A minibinder against a Nitrospirota PilZ domain-containing protein

The target was a PilZ domain-containing protein from Nitrospirota.

Target sequence: MENSPDKRKSTRLEGVTLPVEYALSNQHFQRARAMGIGEAGFMLLLEEALSMGTPVQVKLYLPKTLFPFSNWQTIPLEAQVVRVDSQTDPDGCYRHGLLITKIADQDGLTLKRYVHLSHWMKEKIQS

Starting binder sequence: MTFEEFLKKNIKDEELRKRFLKVFNVAKELAALEEGKSPDSLTMKDFISQLRQIVKAAKSGKVPESVFAQYVLEVFSVEDLEEVVKAAQ

This is the structural model for those sequences.
């Protein structure tokens, strides 16, 4: 009997990465990958280390449907660095925990739906 | 011909057939949930076309951009996917 919806609402997409673009203040967008994507935040993988508190503009690229393959949709958001690993991962990237600070309501609902359906799909395929 | 009949005809490993059928049924449920349509609207041809794209991405050494593809590659080897794709040609 799982009656703790707040813990369920913090679900993150583990073990997968998605393409993103990000921009620091007054800079152009650059390509990157994100992981651990959830409705409130995600991890950004970069070859450079950002400072705690750095604001980041992000474009998440999500397919419109999980299946079949569909056109991409773009989820623009603003986030803030709230954690930075001190060492690079084996791919030479620093992992940055980002907290979403601004997202349009409809885009937030789209992200939430995508995360929840993806989790449901993983449970069904891998169980 | 149903996907189950296709699998019985072309894939001799019973455990592999069961796994493919499970994933096919999940894909049908996803299509229905996302489109508000019958699960039967997803055809075997559509499903195999997606598997073909997954195989192509995996053989190029690139991480597939679809979450579905990444989860499929966690439960199937590329060789097992290829077996189904080749049988459909």
């Amino acid at each position: 009997m799982e009656n703790s919806p707040d813990k369920r609402k913090s679900t993150r997409l583990e073990g997968v990465t998605l393409p993103v673009e990000y921009a620091l203040s007054n800079q152009h967008f650059q390509r990157a990958r994100a992981m651990g994507i959830g409705e409130a935040g995600f991890m950004l993988l970069l070859e450079e280390a950002l400072s705690m508190g750095t604001p980041v503009q992000v474009k998440l690229y999500l397919p419109k449907t999980l299946f079949p393959f569909s056109n991409w949709q773009t989820i623009p958001l603003e986030a803030q660095v709230v954690r930075v690993d001190s060492q690079t991962d084996p791919d030479g990237c620093y992992r940055h925990g980002l907290l979403i600070t601004k997202i349009a309501d409809q885009d937030g609902l789209t992200l939430k739906r995508y995360v929840h359906l993806s989790h449901w799909m993983k449970e069904k395929i891998q169980s | 011909m149903t996907f189950e009949e296709f699998l019985k005809k072309n894939i001799k490993d019973e455990e592999l057939r069961k796994r493919f059928l499970k994933v096919f049924n999940v894909a049908k449920e996803l299509a229905a949930l996302e489109e508000g349509k019958s699960p039967d609207s997803l055809t075997m041809k559509d499903f195999i076309s997606q598997l073909r794209q997954i195989v192509k991405a995996a053989k190029s050494g690139k991480v597939p951009e679809s979450v579905f593809a990444q989860y499929v590659l966690e439960v199937f080897s590329v060789e097992d996917l290829e077996e189904v794709v080749k049988a459909a040609q």

All structures and binding outcomes described here were computed, not measured.

The first mutant changed the binder's alanine 27 to glutamine, glutamate 29 to glutamine and glutamate 65 to alanine. The original residues lay against the target's Phe67, Trp120 and Trp72, respectively. Under these mutations, predicted affinity moved downward, and the starting design stayed. Each replacement kept its aromatic partner, but the binder's Gln50 and Phe68 lost touch with the target's Phe67. No single mutation could be blamed.

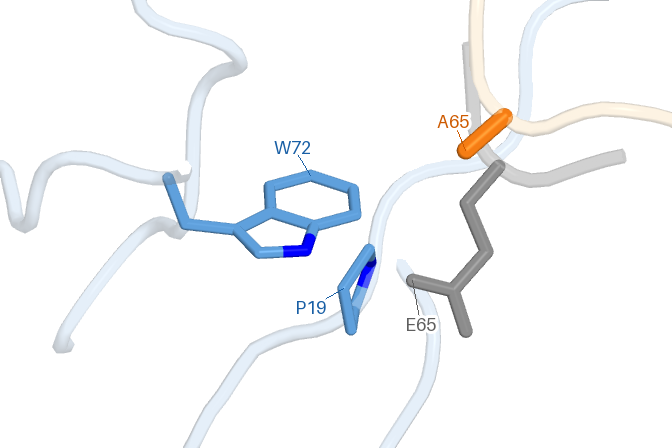
Glutamate 65 to alanine near the target's Pro19 and Trp72, with the old side chain gray, the new one orange and target residues blue. Only one of the repeated predictions is pictured each time, with dashes for its possible hydrogen bonds; the description keeps to bonds found in a majority of the models.

The second mutant changed leucine 42 to tryptophan, valine 63 to threonine and valine 75 to asparagine. Leu42 had touched the target's Phe67, Val63 had grazed its Thr17 and Arg33, and Val75 had rested on its Ile125. Predicted affinity stood above that of the starting design, and all three mutations were carried forward. Trp42 still met Phe67, while Thr63 and Asn75 made no steady contact. The binder's Glu29 and Glu65 gained salt bridges to the target's Lys124 and Arg33, so the benefit may have been indirect.

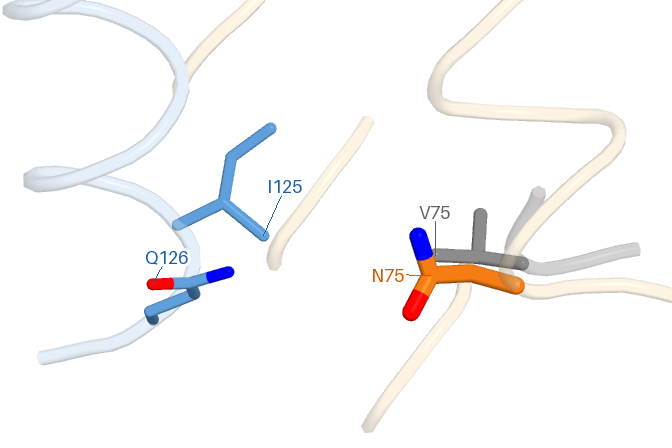
Valine 75 to asparagine beside the target's Ile125 and Gln126.

Next came serine 66 to glycine, in a binder loop. The serine had hydrogen-bonded to the backbone of the target's Leu66 and touched its Pro68. According to the model, this decreased binding, and it was not kept. Glycine only brushed Leu66. The missing hydrogen bond and a more flexible loop were plausible causes.

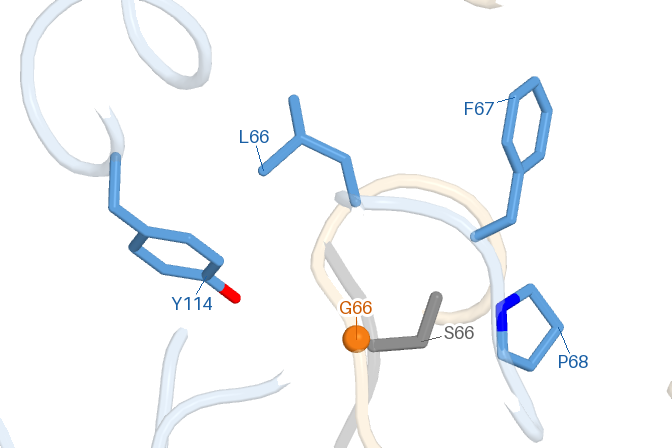
Serine 66 to glycine with the target's Leu66, Phe67, Pro68 and Tyr114.

Valine 67 to threonine altered a residue in the binder's fourth helix that sat against the target's Leu66, Tyr114 and Ser118. This mutant was a far weaker predicted hit than the best design so far and was set aside. Threonine, similar in shape but bearing a hydroxyl, hydrogen-bonded to Tyr114 and touched the target's Met121, while leaving Leu66 and Ser118. In this setting, the new bond apparently did not make up for the altered packing.

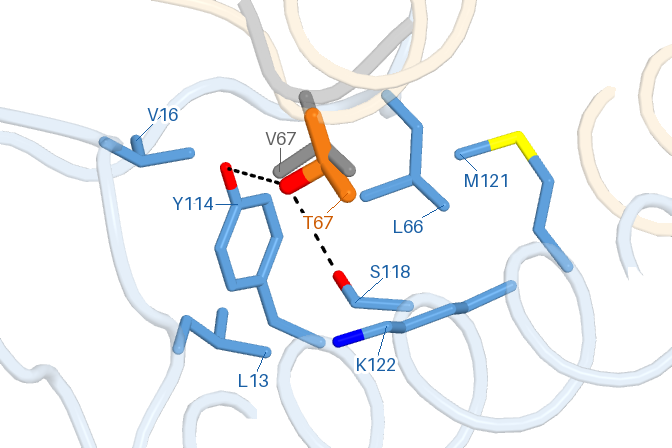
Valine 67 to threonine among the target's Val16, Leu66, Tyr114, Ser118 and Met121.

The fifth mutant paired valine 67 to threonine with asparagine 75 to valine. Val67 had the same neighbors as before, and Asn75 had no steady partner. After these mutations, the binder was predicted to bind more loosely than the best design so far, and neither was kept. Thr67 bonded to the target's Tyr114 and touched its Val16, Leu66 and Met121, while Val75 reached its Ile125. The drop was smaller than with threonine alone, although the binder's Glu29 lost its salt bridge.

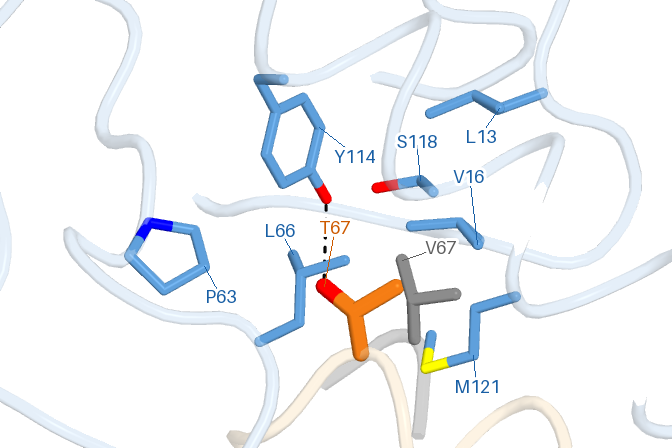
Valine 67 to threonine near the target's Val16, Pro63, Leu66, Tyr114 and Met121.

The sixth combined serine 66 to glycine, valine 67 to threonine and tyrosine 71 to glutamine. Ser66 and Val67 both contacted the target's Leu66, and Tyr71 lay across its Met121, Lys122 and Ile125. Under this combination, computed affinity fell, leaving the best design so far unchanged. Thr67 and Gln71 hydrogen-bonded to the target's Tyr114 and Gln126, respectively, but Gly66 lacked serine's bond. Since the first two mutations had each been unfavorable alone, this said little about glutamine.

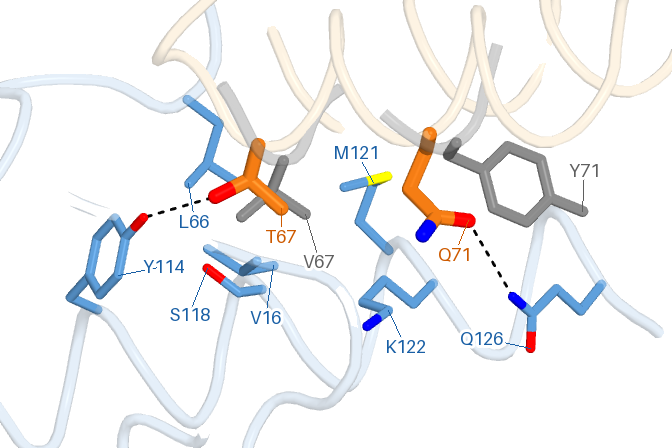
Valine 67 to threonine and tyrosine 71 to glutamine with the target's Tyr114, Met121, Lys122 and Gln126.

Tryptophan 42 to leucine restored the starting residue at a loop position touching the target's Phe67. Predicted affinity stood below that of the best design so far, so tryptophan stayed. Leucine made no steady contact, and the binder's Val26 and Leu30 came away from the target's Met121. The larger ring may have reached Phe67 more easily in this version of the binder.

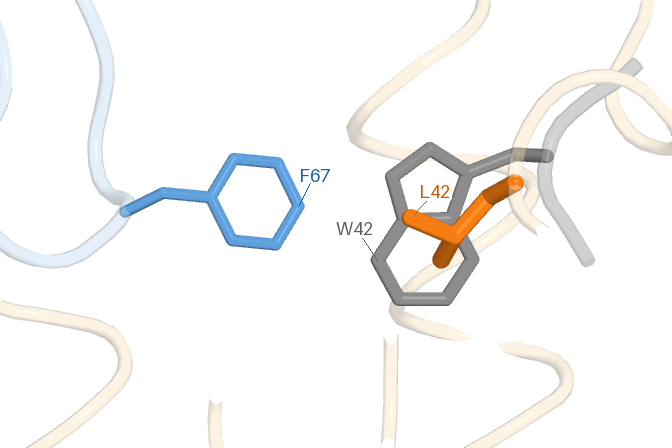
Tryptophan 42 to leucine beside the target's Phe67.

The eighth mutant joined tryptophan 42 to leucine with asparagine 75 to valine, replacing one residue that met the target's Phe67 and one without a steady contact. According to the model, the pair greatly decreased binding, and it was dropped. Leu42 touched Phe67 and Val75 touched the target's Ile125, yet the result was poorer than with leucine alone. The binder's Glu65 lost the target's Trp72, but the local contacts did not explain the size of the fall.

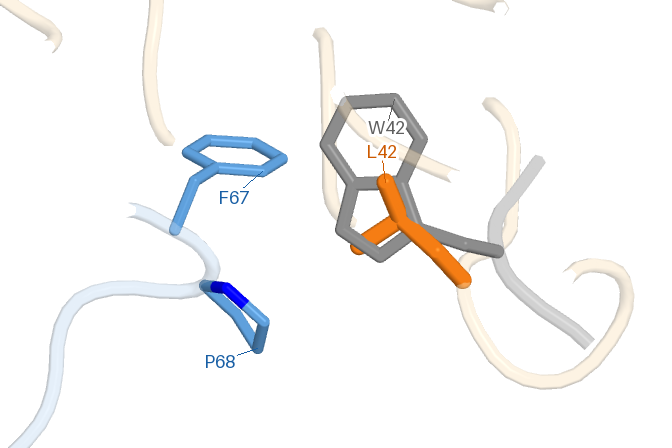
Tryptophan 42 to leucine near the target's Phe67 and Pro68.

Leucine 30 to alanine changed a residue in the binder's second helix that nestled among the target's Leu66, Phe67, Leu117, Trp120 and Met121. The mutant was a much weaker predicted hit than the best design so far, and leucine stayed. Alanine reached only Trp120, probably leaving this hydrophobic pocket largely empty.

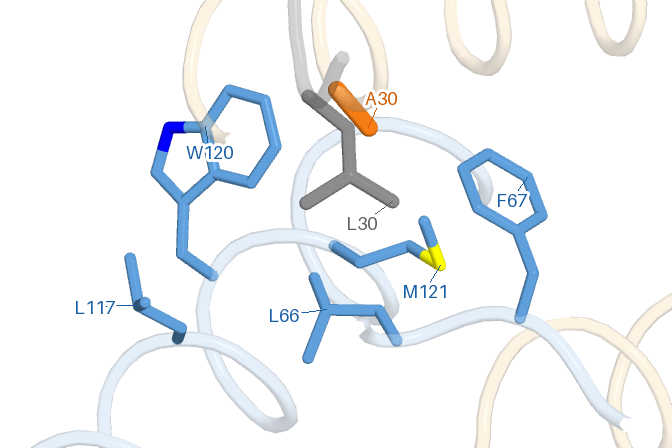
Leucine 30 to alanine among the target's Leu66, Phe67, Leu117, Trp120 and Met121.

Leucine 30 to phenylalanine put an aromatic ring at the position facing that same pocket. After this mutation, the binder was expected to bind far more loosely, and it too was discarded. The model could not place the mutant reliably, so its contacts were unknown. The rigid ring may have been too bulky for the space.

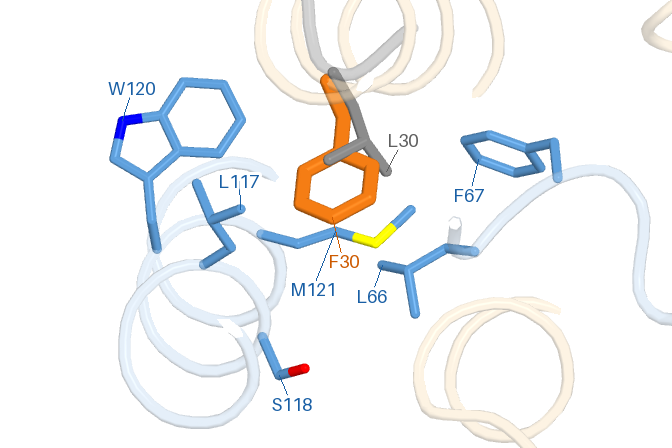
Leucine 30 to phenylalanine with the target's Leu66, Phe67, Leu117, Trp120 and Met121.

The eleventh mutant combined tryptophan 42 to leucine with tyrosine 71 to glutamine. Trp42 had touched the target's Phe67, and Tyr71 its Met121, Lys122 and Ile125. Under these mutations, predicted affinity moved upward, and both were carried forward. Leu42 held on to Phe67, while Gln71 stayed against Lys122 and Ile125 and hydrogen-bonded to the target's Gln126. Because leucine alone had been unfavorable, glutamine appeared responsible, at least alongside Leu42. Its flexible chain and amide tip probably suited this partly polar end of the target's helix.

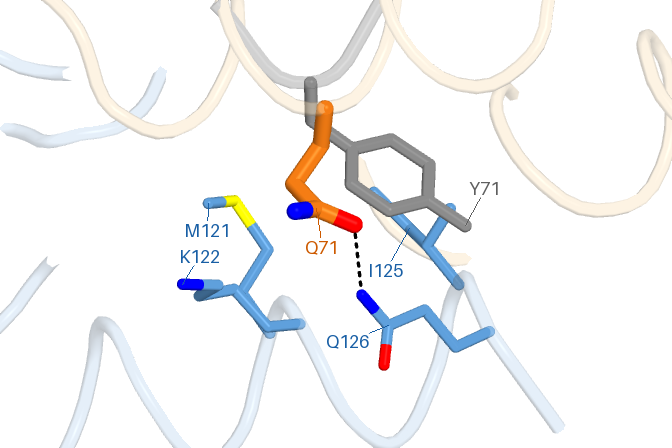
Tyrosine 71 to glutamine with the target's Met121, Lys122, Ile125 and Gln126.

The twelfth changed leucine 33 to methionine, glutamate 34 to aspartate and phenylalanine 68 to tyrosine. Leu33 had touched the target's Trp120, and Phe68 its Phe67 and Met121. Glu34 had lain against the target's Thr65, Leu66 and Leu117 and hydrogen-bonded to the backbone of its Leu66 and Phe67. Predicted affinity stood far below that of the best design so far, and none was kept. Met33 and Tyr68 retained their partners and added others, but Asp34 touched only Thr65. Aspartate was probably too short to reach the loop backbone, though its effect was not isolated.

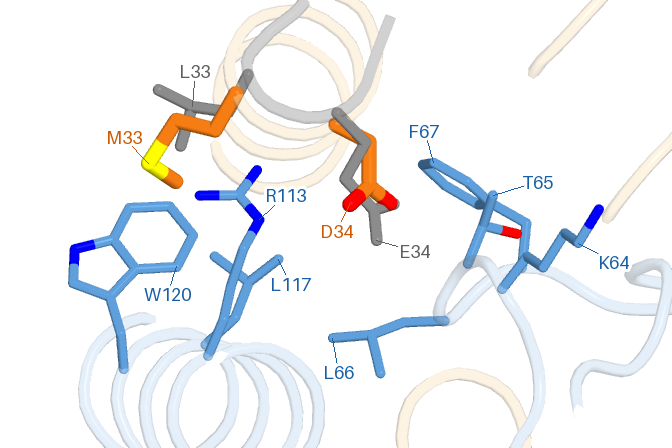
Glutamate 34 to aspartate and leucine 33 to methionine near the target's Thr65, Leu66, Phe67, Leu117 and Trp120.

Asparagine 75 to valine was then tried alone, where asparagine only skimmed the target's Ile125. According to the model, it decreased binding, so asparagine stayed. Valine settled against Ile125, but the binder's Lys22 and Val23 lost contact with that residue. Valine may have displaced other packing here, though its mixed results in earlier mutants suggested a dependence on context.

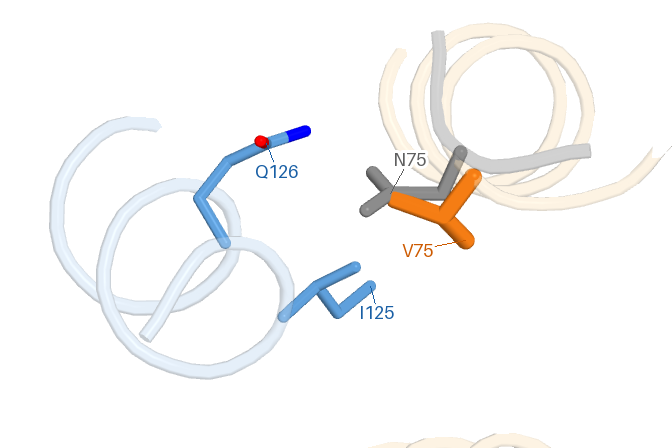
Asparagine 75 to valine beside the target's Ile125 and Gln126.

Glutamine 71 to asparagine shortened a side chain that touched the target's Lys122 and Ile125 and bonded to its Gln126. This mutant was a far weaker predicted hit than the best design so far and was not kept. Asparagine retained only Lys122, suggesting that the amide needed glutamine's extra carbon to reach its partners.

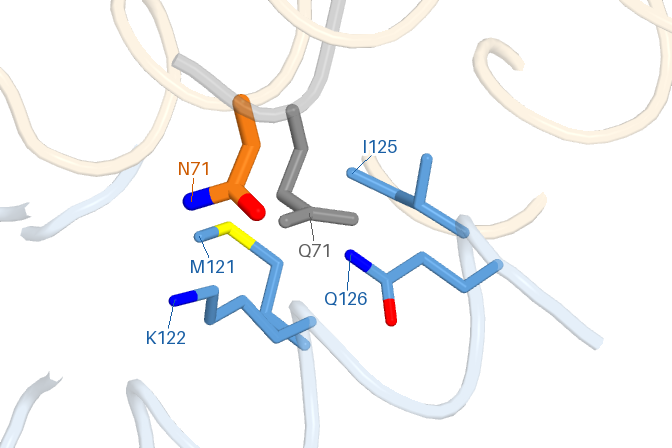
Glutamine 71 to asparagine with the target's Met121, Lys122, Ile125 and Gln126.

Valine 67 to threonine was tried in the binder carrying Leu42 and Gln71, where valine touched the target's Ser118, Met121 and Lys122. After this mutation, the binder was predicted to bind tighter, and it became the best design so far. Thr67 sat against the target's Val16, Leu66 and Tyr114 and hydrogen-bonded to Tyr114, while the binder's Phe68 gained a backbone hydrogen bond to that same Leu66. The Tyr114 bond had also formed in every unfavorable threonine mutant, so it could not explain the gain alone. The surrounding residues probably decided whether threonine fitted.

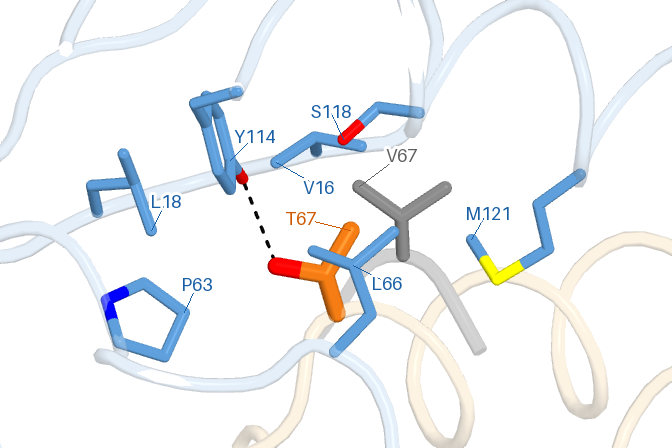
Valine 67 to threonine among the target's Val16, Leu18, Leu66, Tyr114 and Met121.

Leucine 30 to methionine altered the residue surrounded by the target's Leu66, Phe67, Leu117, Trp120 and Met121. Under this mutation, predicted affinity moved downward, and leucine was retained. Methionine kept most of these partners but missed Phe67. An unbranched chain apparently filled the pocket less well.

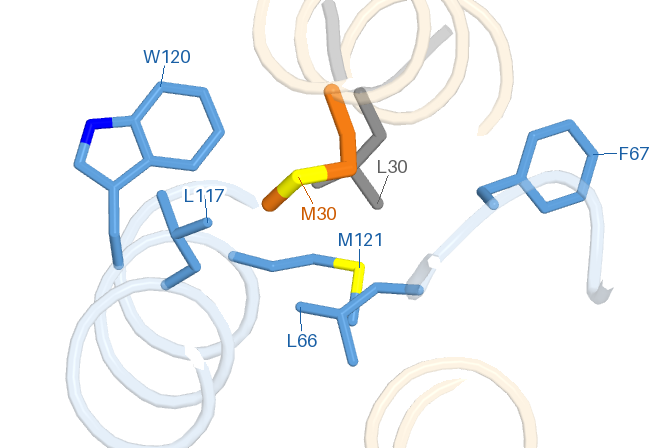
Leucine 30 to methionine with the target's Leu66, Phe67, Leu117, Trp120 and Met121.

The best design overall carried valine 63 to threonine, valine 67 to threonine, tyrosine 71 to glutamine and valine 75 to asparagine. Its interface was modelled with confidence, and its predicted binding was far better than that of the starting design.

Final binder sequence: MTFEEFLKKNIKDEELRKRFLKVFNVAKELAALEEGKSPDSLTMKDFISQLRQIVKAAKSGKTPESTFAQQVLENFSVEDLEEVVKAAQ

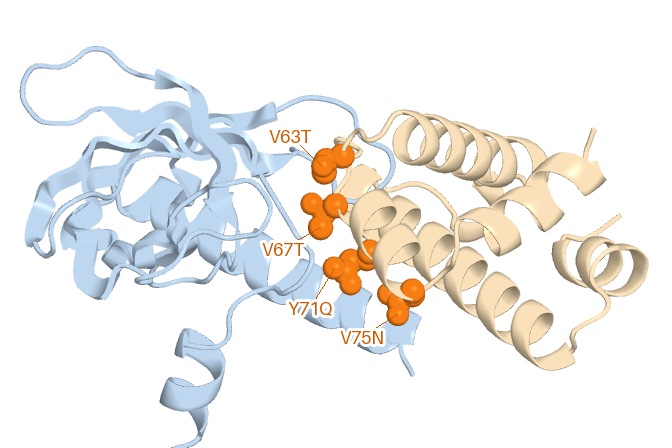
The final complex, with the target pale blue, the binder pale orange and side chains that differ from the start as orange spheres.

Overall, the predictions favored a binder that filled the hydrophobic pocket between the target's Leu66 and Phe67 and its helical Leu117, Trp120 and Met121. Leucine at binder position 30 did this best, ahead of smaller, aromatic and unbranched replacements. The binder's Val23, Val26, Leu42 and Phe68 extended the nonpolar cover over the target's Phe67, Trp120 and Ile125.

Around that core, the predictions favored polar side chains with enough reach. The binder's Glu34 bonded to the target's loop backbone, and shortening it appeared risky, though that was tested only in combination. Position 71 preferred glutamine to asparagine and, alongside Leu42, to tyrosine, although its final hydrogen bond went to the backbone of the target's Glu14 instead of Gln126. Position 66 preferred serine to glycine, and position 75 usually preferred asparagine to valine. Threonine at position 67, facing the target's Tyr114, was favored only with Leu42, Ser66 and Gln71 in place, so the predictions argued against judging a mutation by one new contact or in only one background.